Engineer: This site on a bacterial DUF2442 domain-containing protein mixes acidic side chains with prolines and exposed backbone, so an antibody Fv has to satisfy charges while covering nonpolar surface.

The target is: MLHVTFASHLGGHRLHLCFNDGTAGDIDLATNLDGPIFEPLRNVEYFANFDLSGPTLEWPNGADFAPEYLRDLVLDSASVTHADG

The starting Fv is: VH: EVQLQQSGPELVKPGASVKISCKASGYTFTRYNMNWVKQSHGKSLEWIGDIYPGVGVTSYNQKFKARATLTVDKSSSTAYMELRSLTSEDSAVYYCVKALRPSSPRRGLDVWGTGTTVTVSS VL: DIVMTQSPASLAVSLGQRATISCRASKSLKRFERNVLHWYQQKPGQPPKLLIYLASNLKSGVPVRFSGSGSGTDFTLNIHPVEEEDVATYYCQHSLELPLTFGSGTKLEIK

Co-folded model of the target and the binder:
């Protein structure tokens, strides 16, 4: 079962995440907070107060993300490159 | 030791409001949801709502949302519940309850307050 | 709202025997690998006390004669052996989604 093993708040809505499958990387959740349950997470102080005693991130109102969703965001971020030319 | 000391019993008339206090000690007040629960005559328990004191974000049971207001005073580590437009159906014991885990509603209701009996009589 | 159905409503058990209390939820309480269900004990004239969280984890200081089991929609609280101090009403409660809801309680008495 995939789960988040480590999470660190990097400021704003950015997190560093590690998973039990060895995946790791940074994500920015600013554009992934749509819907009523995620609205309080727009407040950065509230966002920073997540809990990771279970298999994924959880916030005081019960908002959470599937571990697979978070890993996909990490992998998508890692594949983004800027054009040099 | 965690303690939640609630205000004393209330005898009120129908249509009135009541505001119950819950003084917390022995833990970091701002990091744990404070819940409110109603118990009618030793019957089933009903969750009214909660508040995350660090930011003041609330959630309410829709049954109570129009009449209940949850607030906190961080400087005194005190939570409040106001219930308006009281009827005889509101006669009950009301509890404040500290969540078990910081920043999470999903681990149970850890420490319960002393309880406040509200009696609504005509 | 998730409906929590407890059975039986009351139970009389001889000292030293096993008490079994059931709780059924109207939808699965399983989220990611955890069953988000809790058990409380309420003795007469006292506030409820958390006994078990996440279906099977004993709260610190709770005797091992209390145990919780089950998954999904069906959960059980067992007390074995039953002692005099266990006379109380027991409630299940879920924290899967809002609103949090409780079962109607099971009153345990000594035969």
């Amino acid at each position: 079962m995939l789960h988040v093993t480590f999470a660190s708040h990097l400021g704003g809505h950015r997190l560093h995440l590690c998973f039990n499958d060895g995946t790791a990387g940074d994500i920015d959740l600013a554009t992934n907070l749509d819907g009523p349950i995620f609205e309080p997470l727009r407040n950065v102080e509230y966002f920073a107060n997540f809990d990771l005693s279970g298999p994924t991130l959880e916030w005081p109102n019960g908002a959470d993300f599937a571990p697979e969703y978070l890993r996909d965001l990490v992998l998508d971020s890692a594949s983004v490159t800027h054009a040099d030319g | 030791e965690v303690q939640l000391q609630q205000s004393g019993p209330e005898l009120v008339k129908p249509g009135a409001s009541v505001k119950i206090s819950c003084k917390a000690s022995g833990y970091t007040f701002t990091r744990y949801n404070m819940n409110w629960v109603k118990q009618s005559h030793g019957k089933s328990l009903e969750w009214i709502g909660d508040i995350y004191p660090g930011v003041g974000v609330t959630s309410y049971n829709q049954k109570f949302k129009a009449r209940a207001t949850l607030t906190v005073d961080k400087s005194s580590s005190t939570a409040y519940m106001e219930l308006r437009s009281l009827t005889s159906e509101d006669s009950a014991v009301y509890y404040c309850v500290k969540a078990l885990r910081p920043s999470s509603p999903r681990r149970g209701l850890d420490v319960w307050g002393t309880g406040t009996t509200v009696t609504v009589s005509s | 709202d998730i409906v929590m159905t407890q059975s039986p409503a009351s139970l009389a058990v001889s000292l030293g025997q096993r008490a079994t209390i059931s709780c059924r939820a109207s939808k699965s309480l399983k989220r990611f690998e955890r069953n988000v269900l809790h058990w409380y004990q309420q003795k007469p004239g006292q506030p409820p006390k958390l006994l078990i969280y996440l279906a099977s984890n004993l709260k610190s200081g709770v005797p091992v004669r209390f145990s919780g089991s089950g998954s999904g929609t069906d959960f059980t609280l067992n007390i074995h052996p039953v002692e005099e101090e266990d006379v109380a009403t027991y409630y299940c409660q879920h924290s899967l989604e809002l609103p949090l809801t409780f079962g109607s309680g099971t009153k345990l008495e000594i035969k």

Analyst: The structures and outcomes we discuss are a model's predictions, plausible but unverified by measurement. Numbering runs sequentially along each chain. Binder residues are marked heavy or light, and the rest are the target's.

Engineer: Is a candidate with heavy Val55 to Thr and light Glu33 to Gln likely to gain or lose affinity?

Analyst: It is predicted to lose a great deal. Heavy Val55 rests against target Glu45 and Tyr46, and light Glu33 against Met1. One substitution adds polarity and the other removes charge, but with no reliable pose, neither can be singled out.

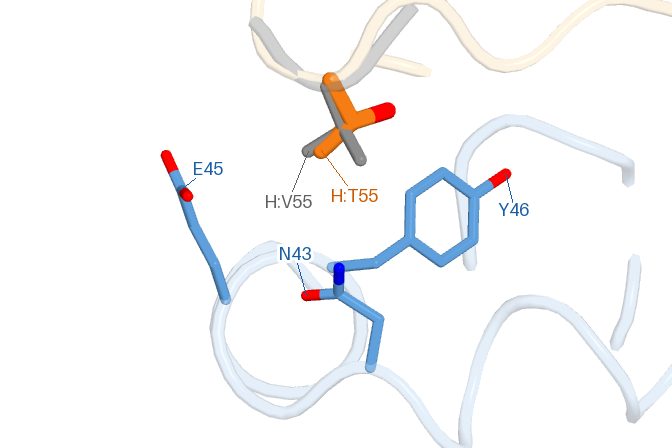
Heavy Val55 to Thr is overlaid on the earlier pose, old side chain gray and new orange, with target Asn43, Glu45 and Tyr46 blue. The close-ups each come from a single predicted structure, whose polar contacts are dashed; a bond that most other predictions lack is treated as absent in the text.

Engineer: True or false: heavy Val55 to Tyr would boost affinity.

Analyst: False; predicted affinity falls sharply, and the binding geometry becomes uncertain. The spot beside target Glu45 and Tyr46 may fit valine but lack room for a ring.

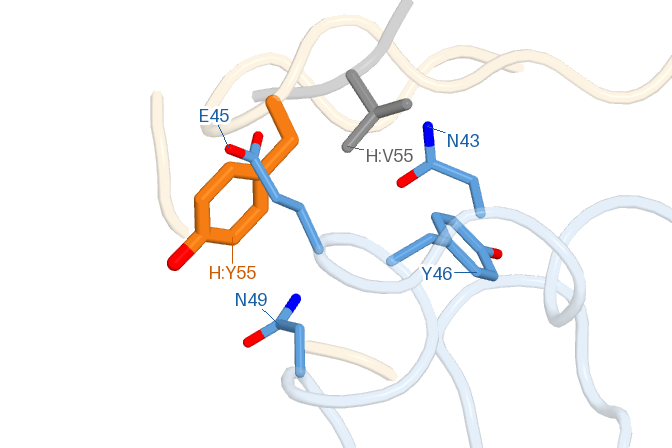
Heavy Val55 to Tyr appears with target Glu45, Tyr46 and Asn49.

Engineer: Any binding penalty from heavy Arg31 to Asn with light Arg34 to His?

Analyst: Yes, a large predicted penalty. Heavy Arg31 only grazes target Asn49, while light Arg34 hydrogen-bonds to the Ser53 backbone and lies against Pro55. The new contacts are unresolved, though shedding two positive charges near an acidic surface could hurt.

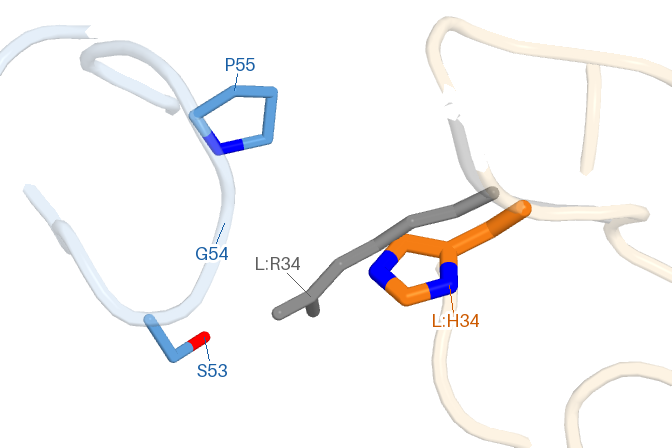
Light Arg34 to His appears with target Ser53, Gly54 and Pro55.

Engineer: Heavy Tyr52 to Gly with heavy Arg106 to Ser would impair recognition. True?

Analyst: True, modelled recognition suffers badly, and no convincing complex forms. Heavy Tyr52 covers target Tyr46, Asn49 and Pro60. Heavy Arg106 forms salt bridges with Glu58 and Asp64 and hydrogen-bonds to the Gly62 backbone. Such small replacements probably cannot reach those partners.

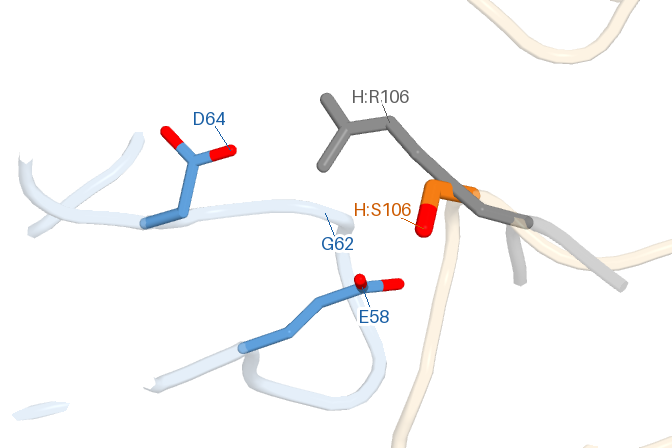
Heavy Arg106 to Ser is overlaid on the earlier pose beside target Glu58, Gly62 and Asp64.

Engineer: Briefly, how do heavy Pro102 to Gly and heavy Arg107 to Tyr change binding?

Analyst: They erode predicted binding and leave the pose in doubt. Heavy Pro102 skims target Asp51, while heavy Arg107 pairs with Asp51 and Glu58 and hydrogen-bonds to Ser53. Glycine may loosen CDR-H3, or tyrosine may fit poorly.

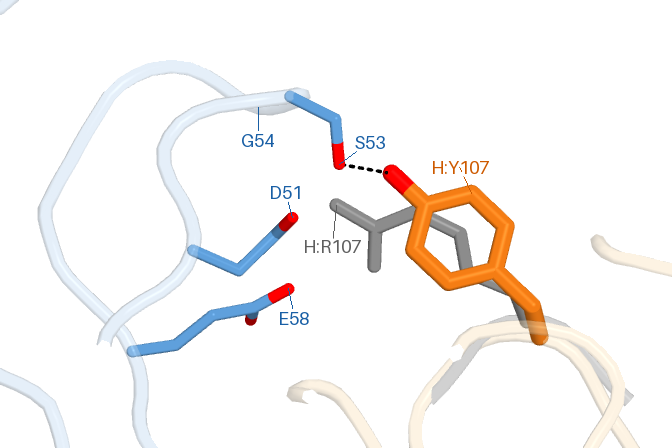
Heavy Arg107 to Tyr appears with target Asp51, Ser53 and Glu58.

Engineer: Should affinity rise or fall with heavy Ser59 to Glu and light Phe32 to Leu?

Analyst: It is expected to fall steeply. Light Phe32 spreads across target Pro55, Thr56, Asp64, Ala66 and Pro67, whereas heavy Ser59 just brushes Asn61. Leucine may cover less, and glutamate adds charge that this target could repel, but no dependable structure settles it.

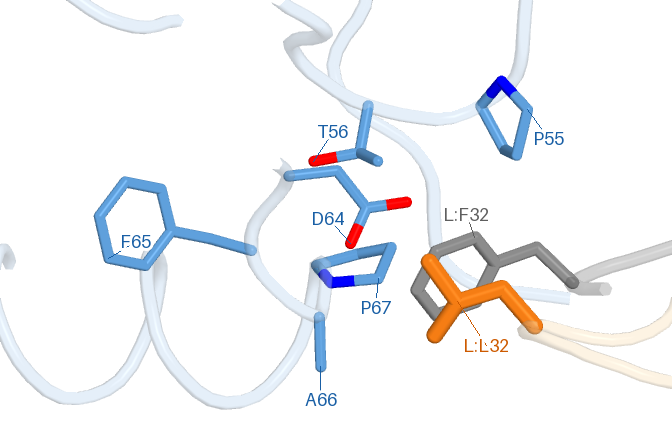
Light Phe32 to Leu appears with target Pro55, Thr56, Asp64 and Pro67.

Engineer: True or false: heavy Arg31 to Tyr with heavy Arg106 to Lys would raise affinity.

Analyst: False; computed affinity drops greatly, with no settled pose. Lysine keeps the charge but lacks the branched guanidinium suited to engaging target Glu58, Asp64 and Gly62 together. The tyrosine near Asn49 could also be responsible.

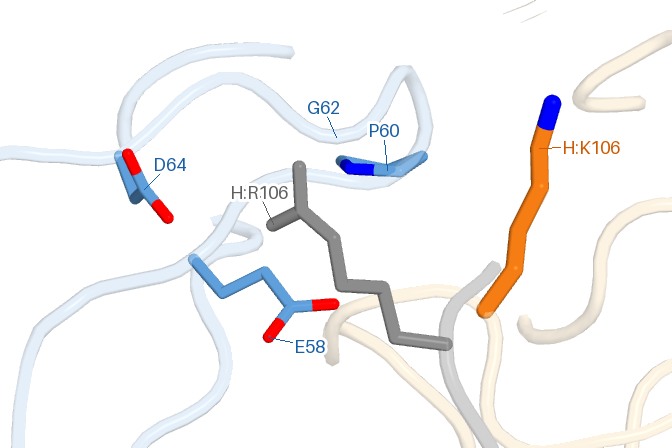
Heavy Arg106 to Lys is overlaid on the earlier pose beside target Glu58, Gly62 and Asp64.

Engineer: Is there a cost to heavy Asn33 to His with light Arg31 to Ser?

Analyst: Yes, a severe one in the prediction. Heavy Asn33 hydrogen-bonds to the backbone of target Pro60, and light Arg31 forms a salt bridge with Asp64. Both links may be lost, though the candidate cannot be placed reliably.

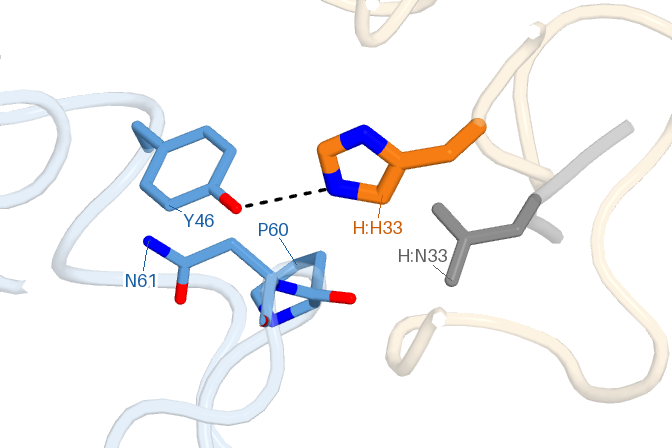
Heavy Asn33 to His appears with target Tyr46, Pro60 and Asn61.

Engineer: Heavy Arg107 to His would impair recognition. Is that true?

Analyst: Not true; predicted recognition improves greatly, and this candidate replaces the starting design as the incumbent. Histidine keeps the hydrogen bond to target Ser53 but gives up the bridges to Asp51 and Glu58. Heavy Arg101 now settles against Asp51 and Ser53, and light Arg34 against Gly54, while heavy Arg106 loses its packing with Gly62. A compact polar ring may let its neighbours fit more closely than arginine or tyrosine does.

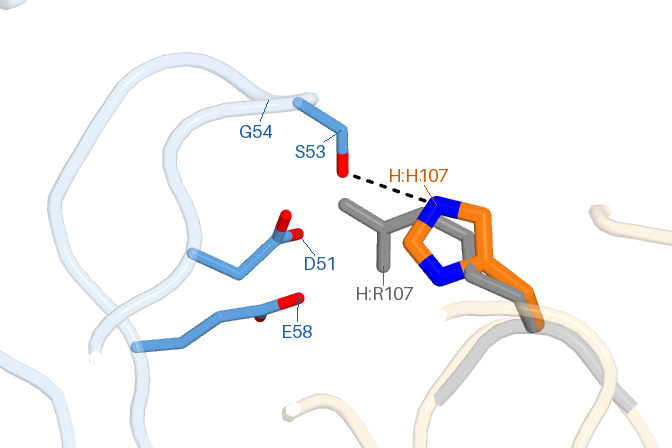
Heavy Arg107 to His appears with target Asp51, Ser53, Gly54 and Glu58.

Engineer: What does heavy Val55 to Ile do to that incumbent's binding?

Analyst: It weakens predicted binding. Isoleucine still meets target Glu45 and Tyr46. Light Arg34 gains a salt bridge to Glu58, but heavy Arg101 loses packing against Asp51. Given the threonine and tyrosine candidates, this position seems to prefer something both small and nonpolar.

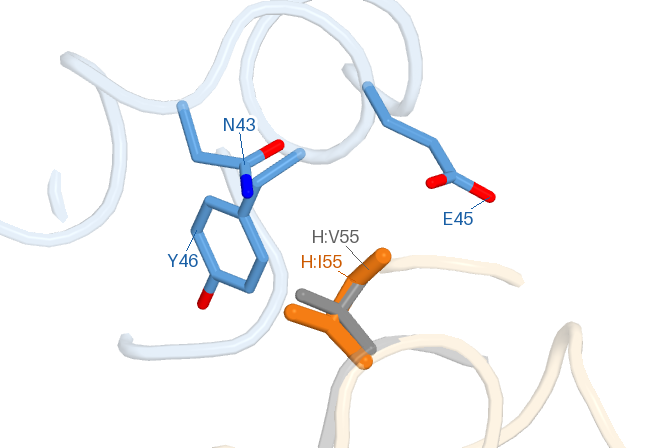
Heavy Val55 to Ile appears with target Asn43, Glu45 and Tyr46.

Engineer: Assess heavy Asn33 to Lys with heavy Ser104 to Asn: affinity gained or lost?

Analyst: Lost, by a wide predicted margin. Heavy Asn33 touches target Pro60 and bonds to its backbone. Heavy Ser104 tucks against Asp51 and Glu58, hydrogen-bonding to the latter. Longer side chains may spoil these close fits, although their placement is uncertain.

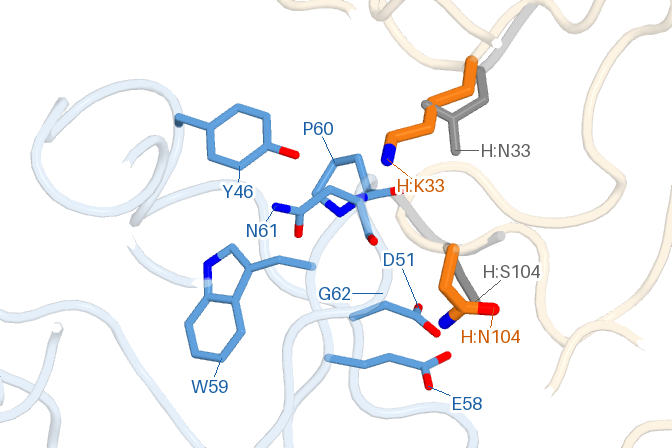
Heavy Ser104 to Asn and heavy Asn33 to Lys are overlaid on the earlier pose beside target Asp51, Glu58 and Pro60.

Engineer: True or false: heavy Arg101 to Ser would increase affinity.

Analyst: False; modelled affinity goes far down. Arginine lies along target Asp51 and Ser53 and forms a salt bridge with Asp51, whereas serine hardly reaches either. Light Arg34 also loses contact with Gly54. Length and positive charge both appear useful here.

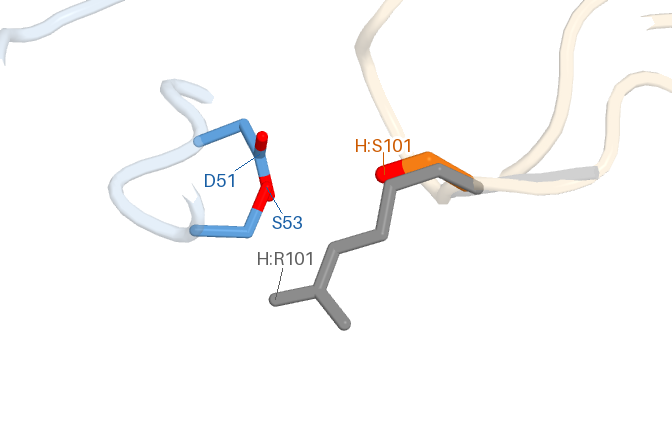
Heavy Arg101 to Ser appears with target Asp51 and Ser53.

Engineer: Any penalty from heavy Tyr52 to Leu?

Analyst: Yes, a large computed one, with no trustworthy pose. Leucine is hydrophobic, but its branched shape probably cannot replace a flat ring against target Tyr46, Asn49 and Pro60.

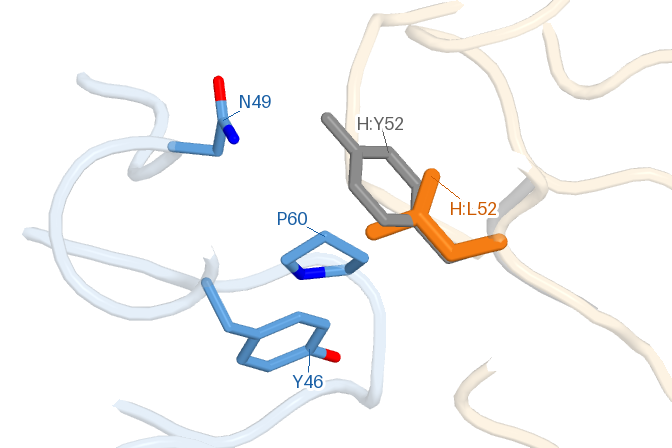
Heavy Tyr52 to Leu is overlaid on the earlier pose beside target Tyr46, Asn49 and Pro60.

Engineer: Heavy Ser104 to Arg with heavy Pro105 to Tyr would harm recognition. True?

Analyst: True, predicted recognition is much poorer. Heavy Ser104 sits against target Asp51 and Glu58, and heavy Pro105 against Pro60 and Gly62. The new arrangement is unclear, but added bulk or an altered loop shape may outweigh any attraction to the acids.

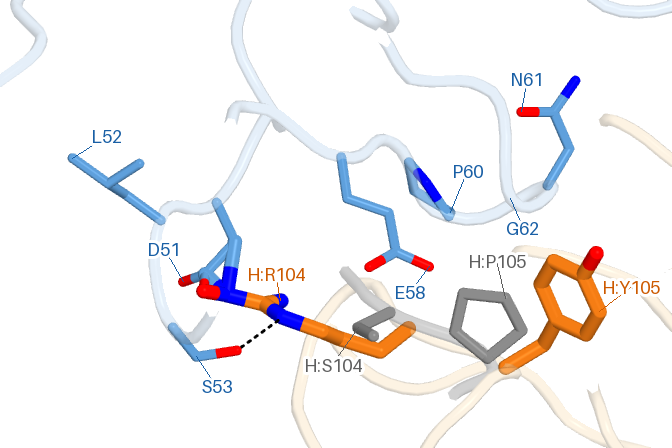
Heavy Ser104 to Arg and heavy Pro105 to Tyr appear with target Asp51, Glu58, Pro60 and Gly62.

Engineer: How do heavy Asn33 to Glu and heavy Arg101 to Phe affect binding?

Analyst: They strongly erode modelled binding, leaving no clear pose. A glutamate side chain cannot donate the hydrogen bond to target Pro60, and phenylalanine cannot form the salt bridge with Asp51. Either loss could matter.

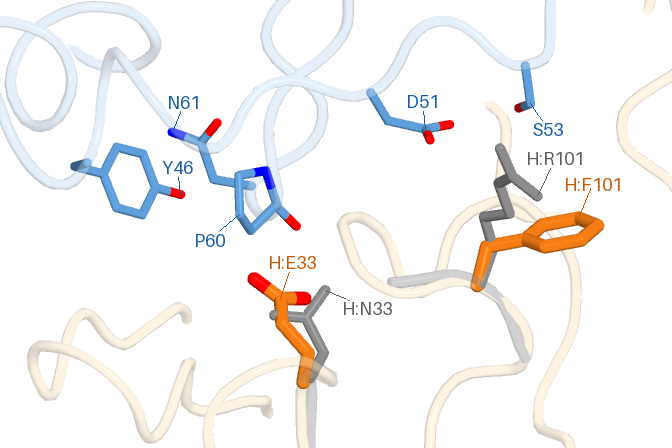
Heavy Arg101 to Phe and heavy Asn33 to Glu are overlaid on the earlier pose beside target Asp51, Ser53 and Pro60.

Engineer: Would heavy Asn33 to Lys with heavy Arg106 to Ile gain or lose affinity?

Analyst: A major loss is predicted. In the incumbent, heavy Arg106 bonds to the backbone of target Gly62 and pairs with Asp64, and isoleucine's side chain can do neither. Lysine may also disturb the Pro60 contact, but the geometry is too doubtful to tell.

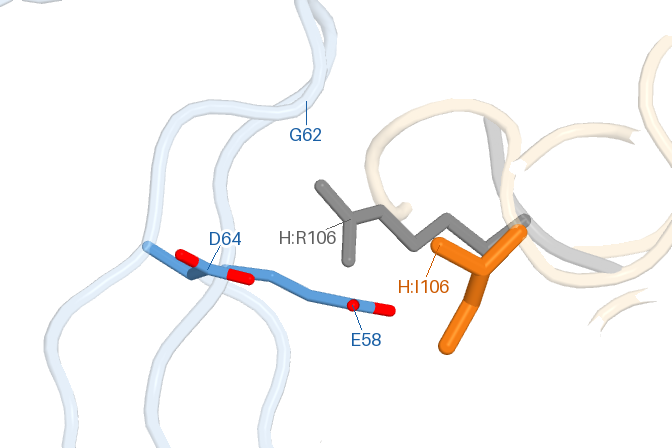
Heavy Arg106 to Ile is overlaid on the earlier pose beside target Glu58, Gly62 and Asp64.

Engineer: True or false: heavy Tyr52 to Phe with heavy Pro102 to Gln would boost affinity.

Analyst: True, predicted affinity goes up, and both substitutions enter the incumbent. Phenylalanine keeps the contacts with target Tyr46, Asn49 and Pro60, suggesting that the hydroxyl is dispensable. Glutamine, like proline, only grazes Asp51. Light Arg34 gains a salt bridge to Glu58, but that also appears with heavy Ile55, so it guarantees nothing. Neither substitution can take sole credit.

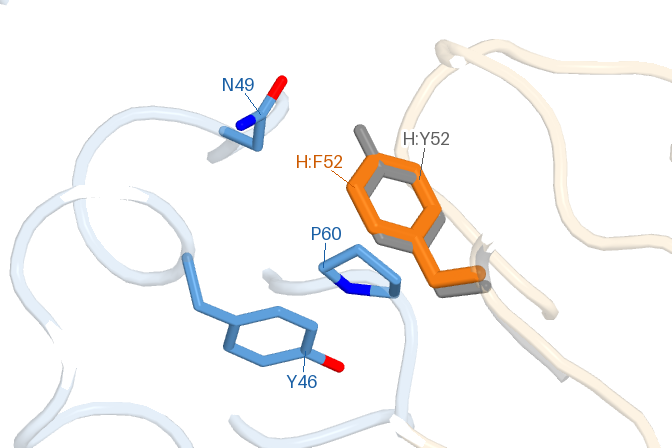
Heavy Tyr52 to Phe appears with target Tyr46, Asn49 and Pro60.

Engineer: Any binding penalty from heavy Gln102 to Ala with light Leu100 to Pro?

Analyst: None; it is a predicted bonus, and both are kept. Heavy Ala102 still only skims target Asp51, and light position 100, in CDR-L3, makes no lasting target contact before or after. The contacts do not explain this gain.

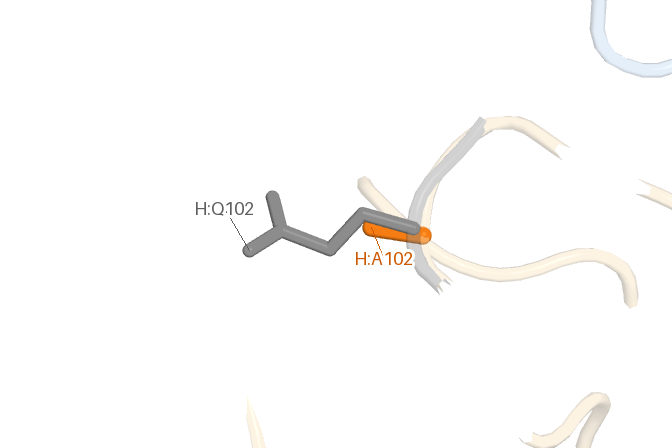
Heavy Gln102 to Ala appears with no target residue close enough to draw.

Engineer: Which design comes out best overall?

Analyst: The one carrying heavy Tyr52 to Phe, heavy Pro102 to Ala, heavy Arg107 to His and light Leu100 to Pro. It is predicted to be far better than the start, with a confidently modelled interface.

Its sequences are: VH: EVQLQQSGPELVKPGASVKISCKASGYTFTRYNMNWVKQSHGKSLEWIGDIFPGVGVTSYNQKFKARATLTVDKSSSTAYMELRSLTSEDSAVYYCVKALRASSPRHGLDVWGTGTTVTVSS VL: DIVMTQSPASLAVSLGQRATISCRASKSLKRFERNVLHWYQQKPGQPPKLLIYLASNLKSGVPVRFSGSGSGTDFTLNIHPVEEEDVATYYCQHSLELPPTFGSGTKLEIK

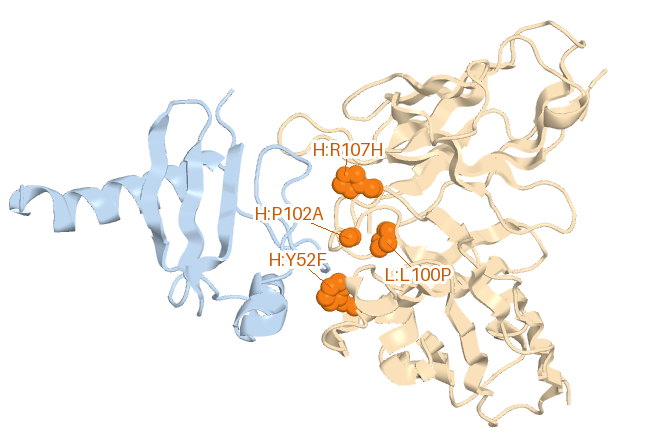
The final complex shows the target in pale blue and the binder in pale orange, with side chains that differ from the start as orange spheres.

Engineer: What does this target want from a binder?

Analyst: The predictions favor arginines placed to meet particular target acids: heavy Arg101 at Asp51, heavy Arg106 at Glu58 and Asp64, light Arg31 at Asp64 and light Arg34 at Glu58. More salt bridges are not always better, since heavy position 107 prefers a histidine bonded to Ser53.

They also favor aromatic rings at heavy 52 and light 32 over the target's proline-bearing patches, and compact valines at heavy 55 and 57 beside Tyr46, though heavy 57 is never varied. Small residues complete the fit, with heavy Asn33, Ser103 and Ser104 supplying hydrogen bonds and heavy Pro105 lying against target Pro60.

They disfavor enlarging heavy Val55, removing the ring at heavy 52 and shortening heavy Arg101. On the weaker evidence of paired substitutions, they also discourage replacing heavy Arg106 or light Arg31, Phe32 and Arg34, and adding bulk at heavy 33, 104 or 105.